Scientist: The target is dihydrofolate reductase from Eubacteriales: MNLIVAADQNWGIGKDGTMPWHISADLKYFKGKTMHKTVLMGRKTLLSFPGGRPLPERENIVLSRDTSYRVPGAAVVHDLQTLLQYRDRSDVYVIGGGSLYAALLPYCEYAYVTKIGAAFDCDTFFPNLDEMEGWEQIAPGEMQEENGLPFRFTVYQNHAVAPQAAAAATEE

The starting minibinder is: EEEEEEELKKKAEEIFYKLERLELIVPDPLEDELDKAKKKFKKKNGDFNSNVSPEDVEKMLNEYKKLLAEIEKEEKEKQ

Modelled complex:
């Protein structure tokens, strides 16, 4: 199981349910990483997508405690324990929000972290992986810039979980 | 005057960012149409530090709404 997130210099990920930055390269990176994969999300994350709709060409799985909640084009699960069935799969990505990231972080082997080289006013944060035991930045990424905003596509590995099979090596 | 111009720039930027976020949900048949729309407004306005008119803002909003409606129609036809 993996996660993908964009965070500012203070590991801020959002304000009032939205991201305070706009990087088109990050949208394309996110799409490229998650395309034809399984994505795990909370209800608020789904509602943040344009038109409140599931992501096309991906298996969308939404956690909601509301047992009557239905989303055309997505599977709805009602407890976190059900999501733990995905912990050993290399083709699964946790995509938010903040509470789901926090709950599933211990089970993720890789974190794809877009590091924004600026500080924003955030009310939601991701744990500082640079200070967490067991987590290592294995790829610092090249510095990029869009509209004066520097960023990097970094990768972190969690050595506290058993290595997953190299399922990504079976992609065409 | 200057406040109204600044408000129009902020609104145009906000709508353009909404247009860009359609990348997350756009199906393959509409990918080229989305790219044309993004290019059209970026080319006309440069970056969003240039002067924008109320007409520019309205045209951008209408393009966003049109594309969103086409995406929704495509999704219904697949179901």
């Amino acid at each position: 199981m993996n996660l993908i997130v964009a965070a500012d210099q203070n590991w801020g990920i959002g304000k009032d349910g939205t991201m305070p930055w706009h990087i088109s390269a990050d949208l394309k990176y996110f799409k490229g990483k998650t395309m034809h994969k399984t994505v795990l999300m909370g209800r608020k994350t789904l509602l943040s997508f344009p038109g409140g709709r599931p992501l096309p060409e991906r298996e969308n799985i939404v956690l909601s405690r509301d047992t009557s909640y239905r989303v055309p084009g997505a599977a709805v699960v009602h407890d976190l324990q059900t999501l733990l069935q995905y912990r050993d799969r290399s083709d699964v990505y946790v995509i938010g929000g903040g509470s789901l990231y926090a709950a599933l972080l211990p089970y993720c082997e890789y974190a794809y972290v877009t590091k924004i080289g600026a500080a924003f006013d955030c009310d939601t944060f991701f744990p500082n992986l640079d200070e967490m035991e067991g987590w290592e930045q294995i790829a610092p990424g090249e510095m990029q810039e869009e509209n004066g905003l520097p960023f990097r596509f970094t990768v972190y590995q969690n050595h506290a979980v058993a290595p997953q099979a190299a399922a990504a090596a079976t992609e065409e | 005057e200057e406040e109204e111009e600044e408000e129009l720039k902020k609104k145009a930027e906000e709508i353009f960012y909404k247009l860009e976020r359609l990348e997350l949900i756009v199906p393959d048949p509409l990918e080229d149409e989305l790219d044309k729309a993004k290019k059209k407004f970026k080319k006309k306005n440069g970056d969003f530090n240039s002067n924008v008119s109320p007409e520019d803002v309205e045209k951008m909003l209408n393009e966003y709404k049109k594309l969103l409606a086409e995406i929704e129609k495509e999704e219904k036809e697949k179901q």

Colleague: Every structure and binding effect here is a computer prediction, not a measurement.

Scientist: How does the binder fare with Y17R+E20Q+L22V+E23D?

Colleague: It scores far below the starting design, which remains the incumbent. These edits all lie in helix 1, where Y17 rests against target H22, E20 grazes target S24 and L27, and L22 meets target P50. Binder E23 holds target K31 through a salt bridge and a backbone hydrogen bond. The candidate has no reliable bound structure, so its new contacts are unknown.

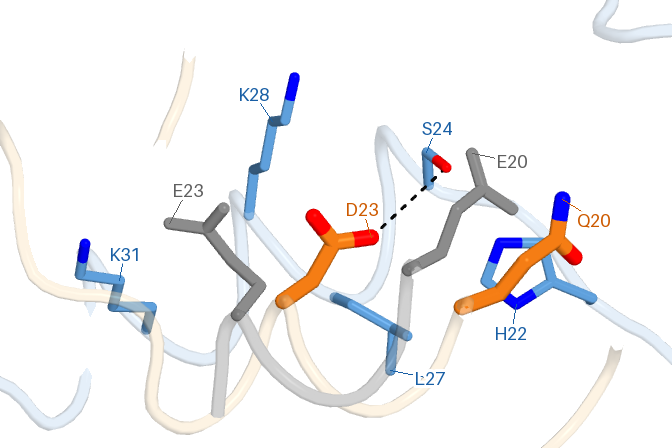
Binder edits E23D+E20Q near target H22, S24, L27, K28 and K31, with old side chains in gray, new ones in orange and target residues in blue. In every panel, a dashed line is a polar contact in that particular model; the text counts only contacts that most of the models share.

Scientist: What about R21H+E23A+L24V+E31L?

Colleague: That set is predicted to destabilize the complex severely. In the incumbent, R21 hydrogen-bonds to the backbone of target S48, and L24 nestles against target L27, F30 and P50. Binder E23 and E31, the latter in helix 2, pair with target K31. Removing those charges and shortening the leucine could both hurt, but the candidate's placement is too uncertain to tell.

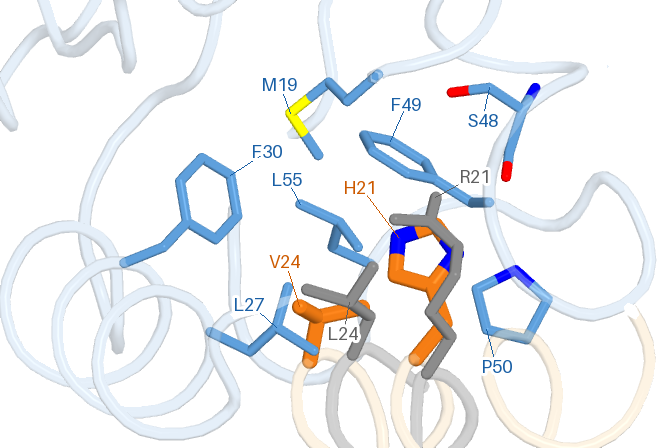
Binder edits L24V+R21H, shown with target residues including L27, F30, S48 and P50.

Scientist: And E23K+L24A+E31Y+L68F?

Colleague: This also scores far below the incumbent, with no dependable bound arrangement. The acidic partners of target K31 go again, one becoming positive, and alanine removes most of binder L24's hydrophobic side chain. Binder L68, in helix 3, originally just brushes target G51. The effects cannot be separated here.

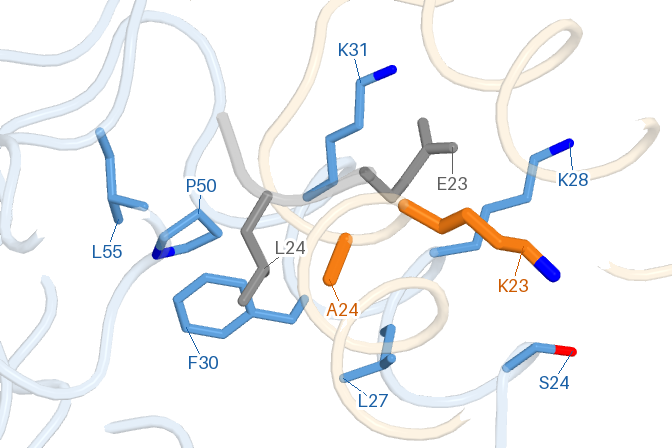
Binder edits L24A+E23K beside target L27, K28, F30, K31 and P50.

Scientist: What does L68F do alone?

Colleague: It is predicted to stabilize the complex, and this candidate becomes the incumbent. Where leucine hardly reaches target G51, phenylalanine lies against both P50 and G51. Aromatic rings sit well on proline and on glycine's exposed backbone, which probably outweighs the lost packing of binder E72 against target R53. The previous candidate's drop therefore likely comes from its other edits.

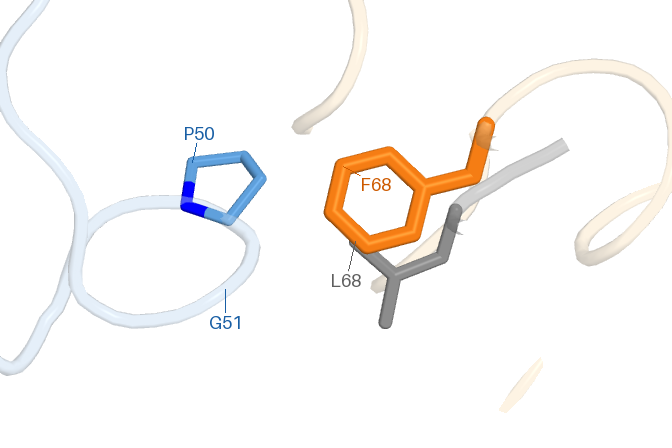
Binder edit L68F next to target P50 and G51.

Scientist: With F68 in place, what comes of Y17D+R21S+E23L+E75N?

Colleague: It scores about level with the incumbent, so the edits are not kept. Binder D17 adds a hydrogen bond to target H22, and N75 makes fuller contact with target P56. Meanwhile, binder S21 loses the bond to target S48, and L23 gives up salt bridges to target K28 and K31 while still lying against L27 and K28. Gains and losses may cancel.

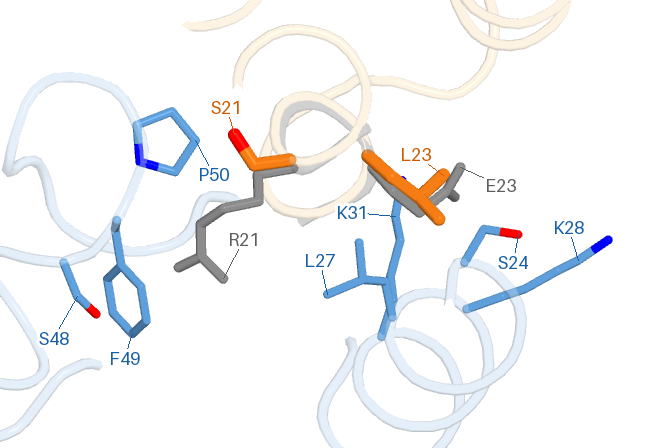
Binder edits E23L+R21S among target L27, K28, K31, S48 and P50.

Scientist: How does E72Q compare?

Colleague: Predicted stability is essentially unchanged, and the incumbent stays. The helix 3 glutamate forms a salt bridge with target R53, whereas neutral glutamine only skims it. That pair seems to contribute little, perhaps because water competes for both charges.

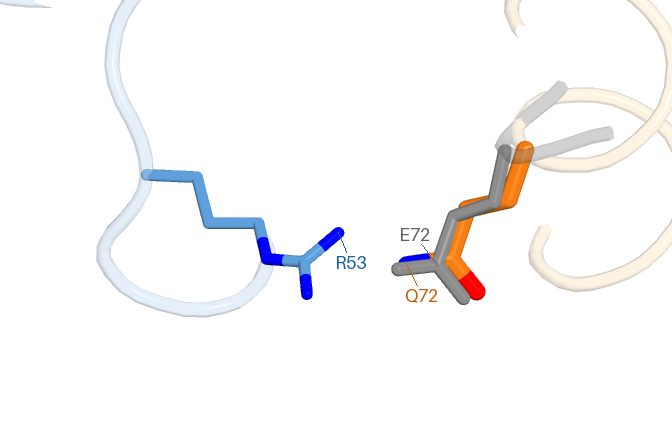
Binder edit E72Q alongside target R53.

Scientist: What happens with R21E+L24F?

Colleague: The pair is predicted to destabilize the complex greatly. Binder E21 cannot donate arginine's hydrogen bond to the backbone of target S48. Binder F24 keeps leucine's contacts with target L27, F30, P50 and R58. Elsewhere, a salt bridge to target K31 shifts from binder E23 to D28, and binder F68 leaves target G51. The larger ring or the reversed charge may disturb the fit, though the contacts don't fully explain so large a drop.

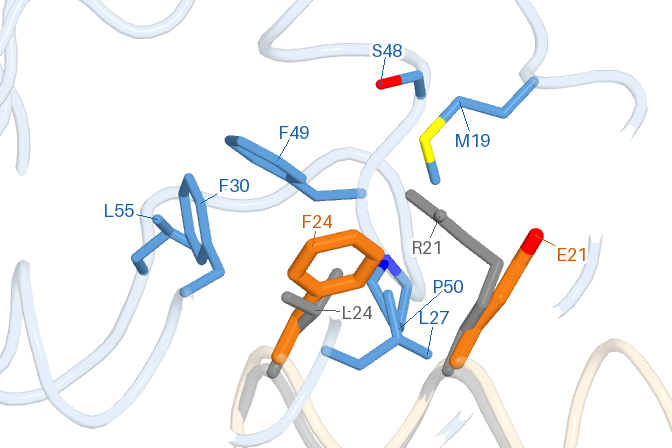
Binder edits L24F+R21E with target L27, F30, S48, F49 and P50.

Scientist: And K78N?

Colleague: It scores much the same as the incumbent and is left behind. Near the end of helix 3, lysine pairs with target E57, while asparagine finds no lasting partner. A new salt bridge between binder E75 and target R53 may compensate.

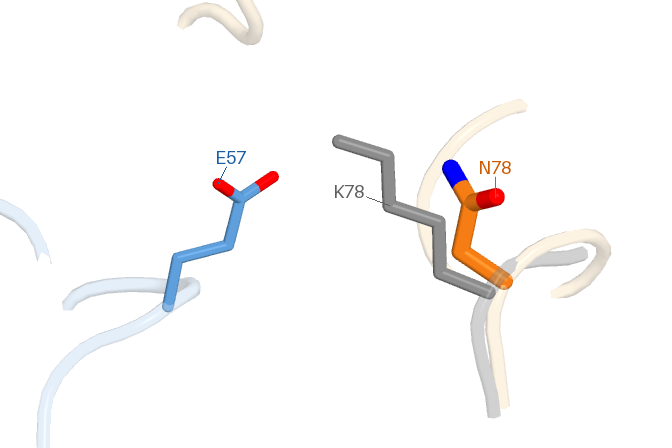
Binder edit K78N beside target E57.

Scientist: Where does F16H+R21M land?

Colleague: It scores above the incumbent and replaces it. Binder F16 has no consistent contact, but H16 leans on target H22. Binder M21 trades the bond to target S48 for contact with L27 and P50, nonpolar surfaces that suit a flexible, hydrophobic chain. Binder Y17 also gains target T18 and M19, while binder L24 moves off target L27 and P50. Neither edit can be credited alone.

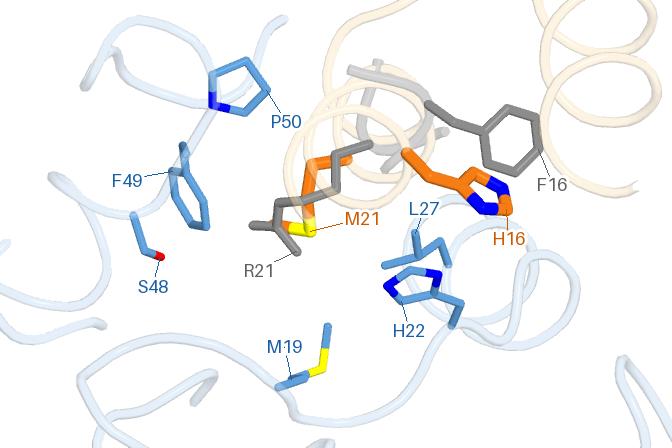
Binder edits R21M+F16H near target M19, H22, L27, S48 and P50.

Scientist: From there, what does M21N+E31W do?

Colleague: It is predicted to destabilize the complex sharply. Binder N21 recovers the hydrogen bond to target S48 but loses L27. Binder W31 rests on target K28, replacing glutamate's salt bridges to K28 and K31. Target H22 also changes partners, from binder H16 and Y17 to E20 and E23. Lost charge pairing and lost nonpolar contact are both plausible causes.

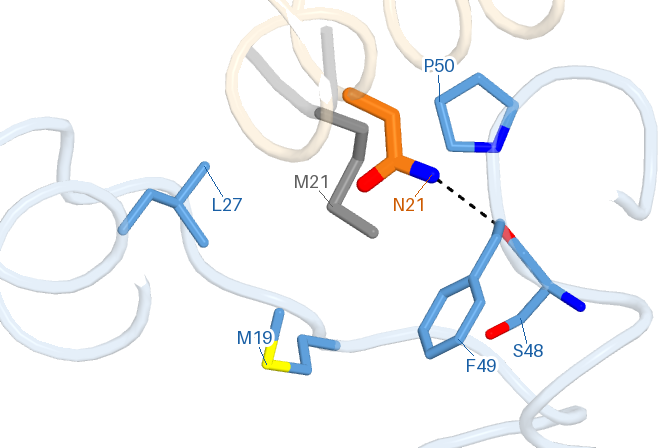
Binder edit M21N amid target M19, L27, S48, F49 and P50.

Scientist: How about E13D+Y17L+L24Q+E75Q?

Colleague: That candidate scores far below the incumbent. Binder L24 now occupies a hydrophobic patch formed by target F30, F49 and L55. Glutamine adds hydrogen bonds to target L27 and R58 but loses F49, and burying its amide may cost more than those bonds repay. Binder L17 also loses target M19, and Q75 slips away from target P56, so the blame may be shared. Binder position 13 hardly reaches target H22 either way.

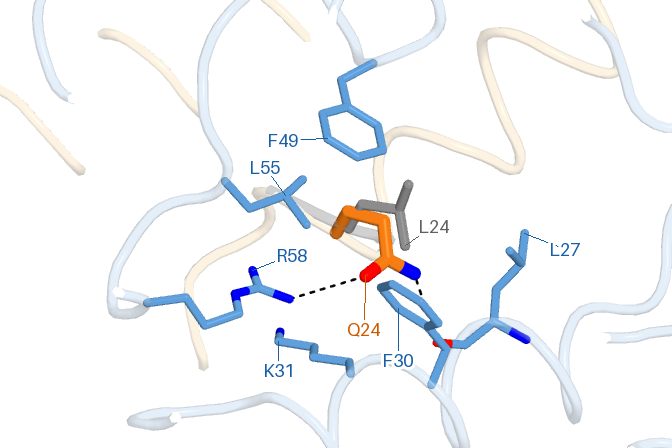
Binder edit L24Q surrounded by target L27, F30, F49, L55 and R58.

Scientist: What is the effect of Y17V?

Colleague: Valine scores below tyrosine, so the incumbent stands. The tyrosine spans target T18, M19 and H22 and hydrogen-bonds to the M19 backbone. Valine reaches only H22, and binder H16 loses its packing there. The likely cost is giving up that reach with no hydrogen bond in return.

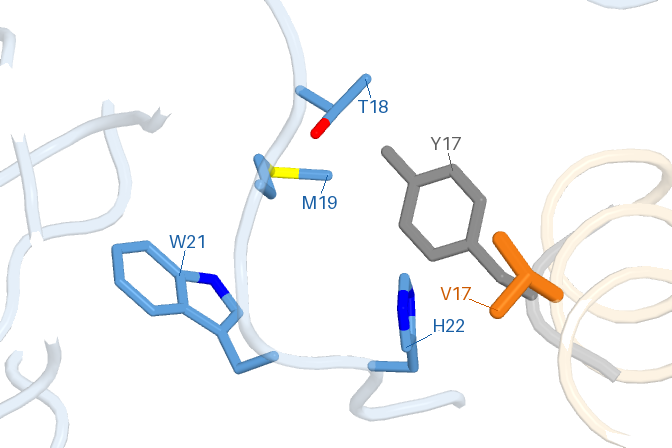
Binder edit Y17V facing target T18, M19, W21 and H22.

Scientist: And E20K+M21R?

Colleague: Together they are predicted to destabilize the complex strongly. Binder K20 lies against target H22 and drops glutamate's hydrogen bond to S24. Binder R21 bonds to target S48 but abandons methionine's contacts with L27 and P50. Binder H16 and Y17 lose packing too, and L24 shifts from target L55 toward L27 and P50. Added positive charge may be unwelcome near the target's lysines.

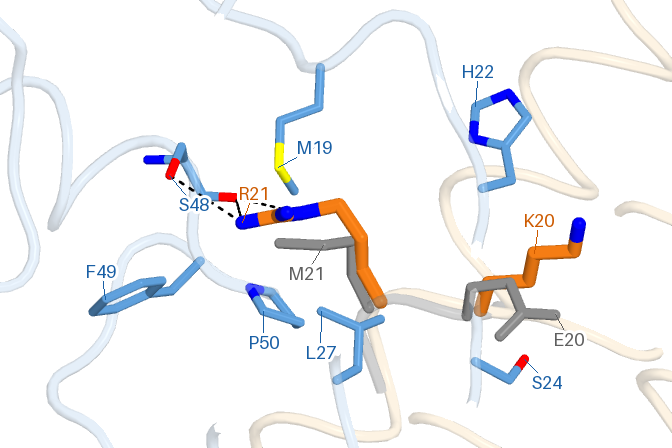
Binder edits M21R+E20K with target H22, S24, L27, S48 and P50.

Scientist: What about E20V+M21A, at the same positions?

Colleague: This pair scores far below the incumbent as well. Binder V20 touches target S24 without the hydrogen bond, and A21 is too short to do more than graze target L27 and P50. Binder H16 loses its packing on target H22, and Y17 its bond to target M19. Nonpolar character alone seems insufficient here without length.

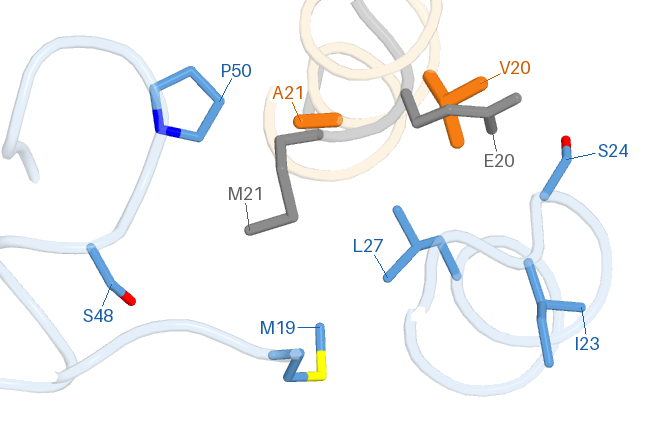
Binder edits M21A+E20V near target I23, S24, L27 and P50.

Scientist: How does Y17T+E20M+K42Q+E75V turn out?

Colleague: It is predicted to stabilize the complex and takes over as the incumbent. Where binder E20 hydrogen-bonds to target S24, M20 stretches along H22, I23, S24 and L27. Binder T17 gives up target T18 and M19 but, unlike valine, hydrogen-bonds to H22, as binder E13 now does. Binder Q42, in helix 2, stays against target N147 without lysine's hydrogen bond, and V75 keeps contact with target P56. Although binder M21 loses target L27, the broad reach of M20 may drive the gain, but no candidate isolates it.

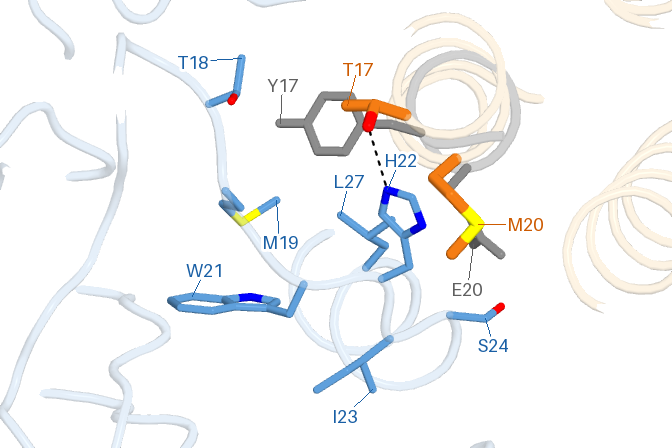
Binder edits E20M+Y17T along target T18, M19, H22, I23, S24 and L27.

Scientist: What follows from K11E+E13K+H16F+M21Y?

Colleague: The candidate roughly ties with the incumbent, which is retained. Binder position 11 stays off the interface. Binder K13 and F16 touch target H22 but lose their predecessors' hydrogen bonds to it. Binder Y21 keeps target P50, adds S48 and M19, and bonds to the M19 backbone, which may offset those losses.

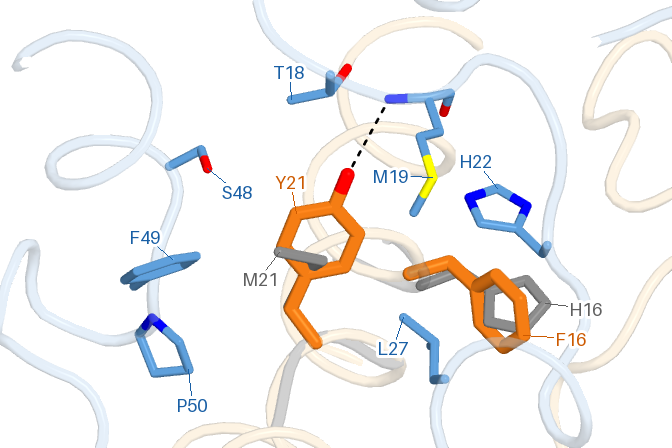
Binder edits M21Y+H16F beside target M19, H22, S48 and P50.

Scientist: And E23K+I25K+V26I+K38R?

Colleague: It scores far below the incumbent and cannot be placed on the target with confidence. Binder E23 pairs with target K28 and K31, which lysine would probably repel. Binder I25 lies on target P50 and P56, an unlikely home for a charge. The other edits are chemically milder: V26, in a binder loop, has a backbone hydrogen bond with target K31, and binder K38 contacts target S24 close to the positive K28. Which edit matters most is unresolved.

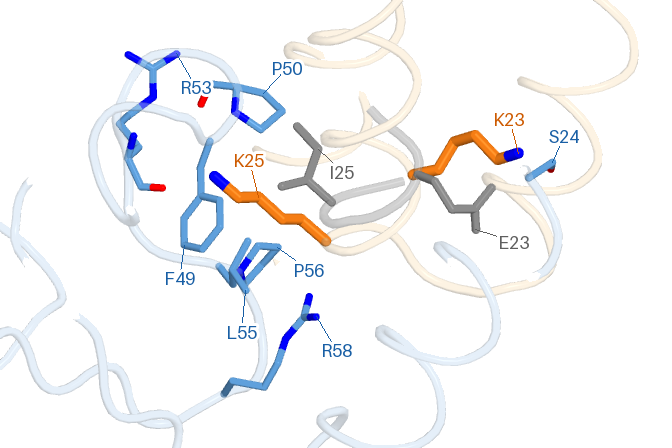
Binder edits E23K+I25K, overlaid on the earlier design's pose, with target S24, P50, R53, P56 and R58.

Scientist: Which design comes out best overall?

Colleague: The incumbent carrying F16H+Y17T+E20M+R21M+K42Q+L68F+E75V. It scores far above the start, and its interface is predicted with confidence. Its sequence is: EEEEEEELKKKAEEIHTKLMMLELIVPDPLEDELDKAKKKFQKKNGDFNSNVSPEDVEKMLNEYKKLFAEIEKEVKEKQ

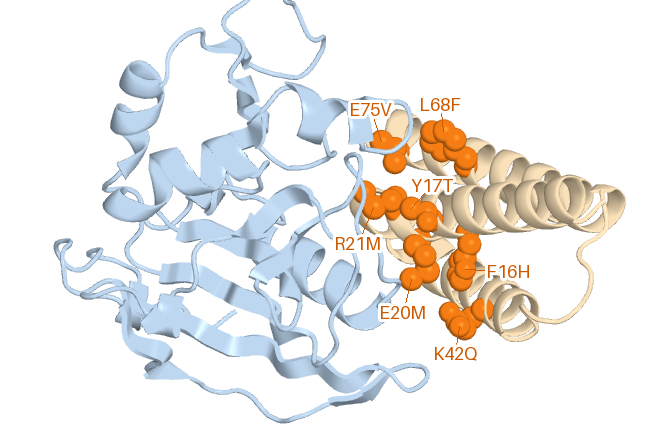
The whole final complex, with the target in pale blue, the binder in pale orange and side chains that differ from the start as orange spheres.

Scientist: What does this target want from a binder?

Colleague: The predictions favor a hydrophobic center, with binder L24 against target F30, F49 and L55, and binder M21, L22, I25 and F68 around target P50. The aromatic ring at 68 is the one gain traced to a single edit. Long, uncharged side chains appear to suit binder positions 20 and 21.

Around that center, they favor hydrogen-bonding partners for target H22 at binder positions 13, 16 and 17, and acidic residues at 23, 31 and 35 facing the target's K28 and K31 patch, although leucine at 23 is tolerated alongside other edits. The salt bridges from binder positions 72 and 78 each look dispensable.

They argue against valine in place of binder Y17. Less certainly, because the edits come in groups, they also argue against replacing L24, removing the acid at 31, or putting lysine at 20, 23 or 25.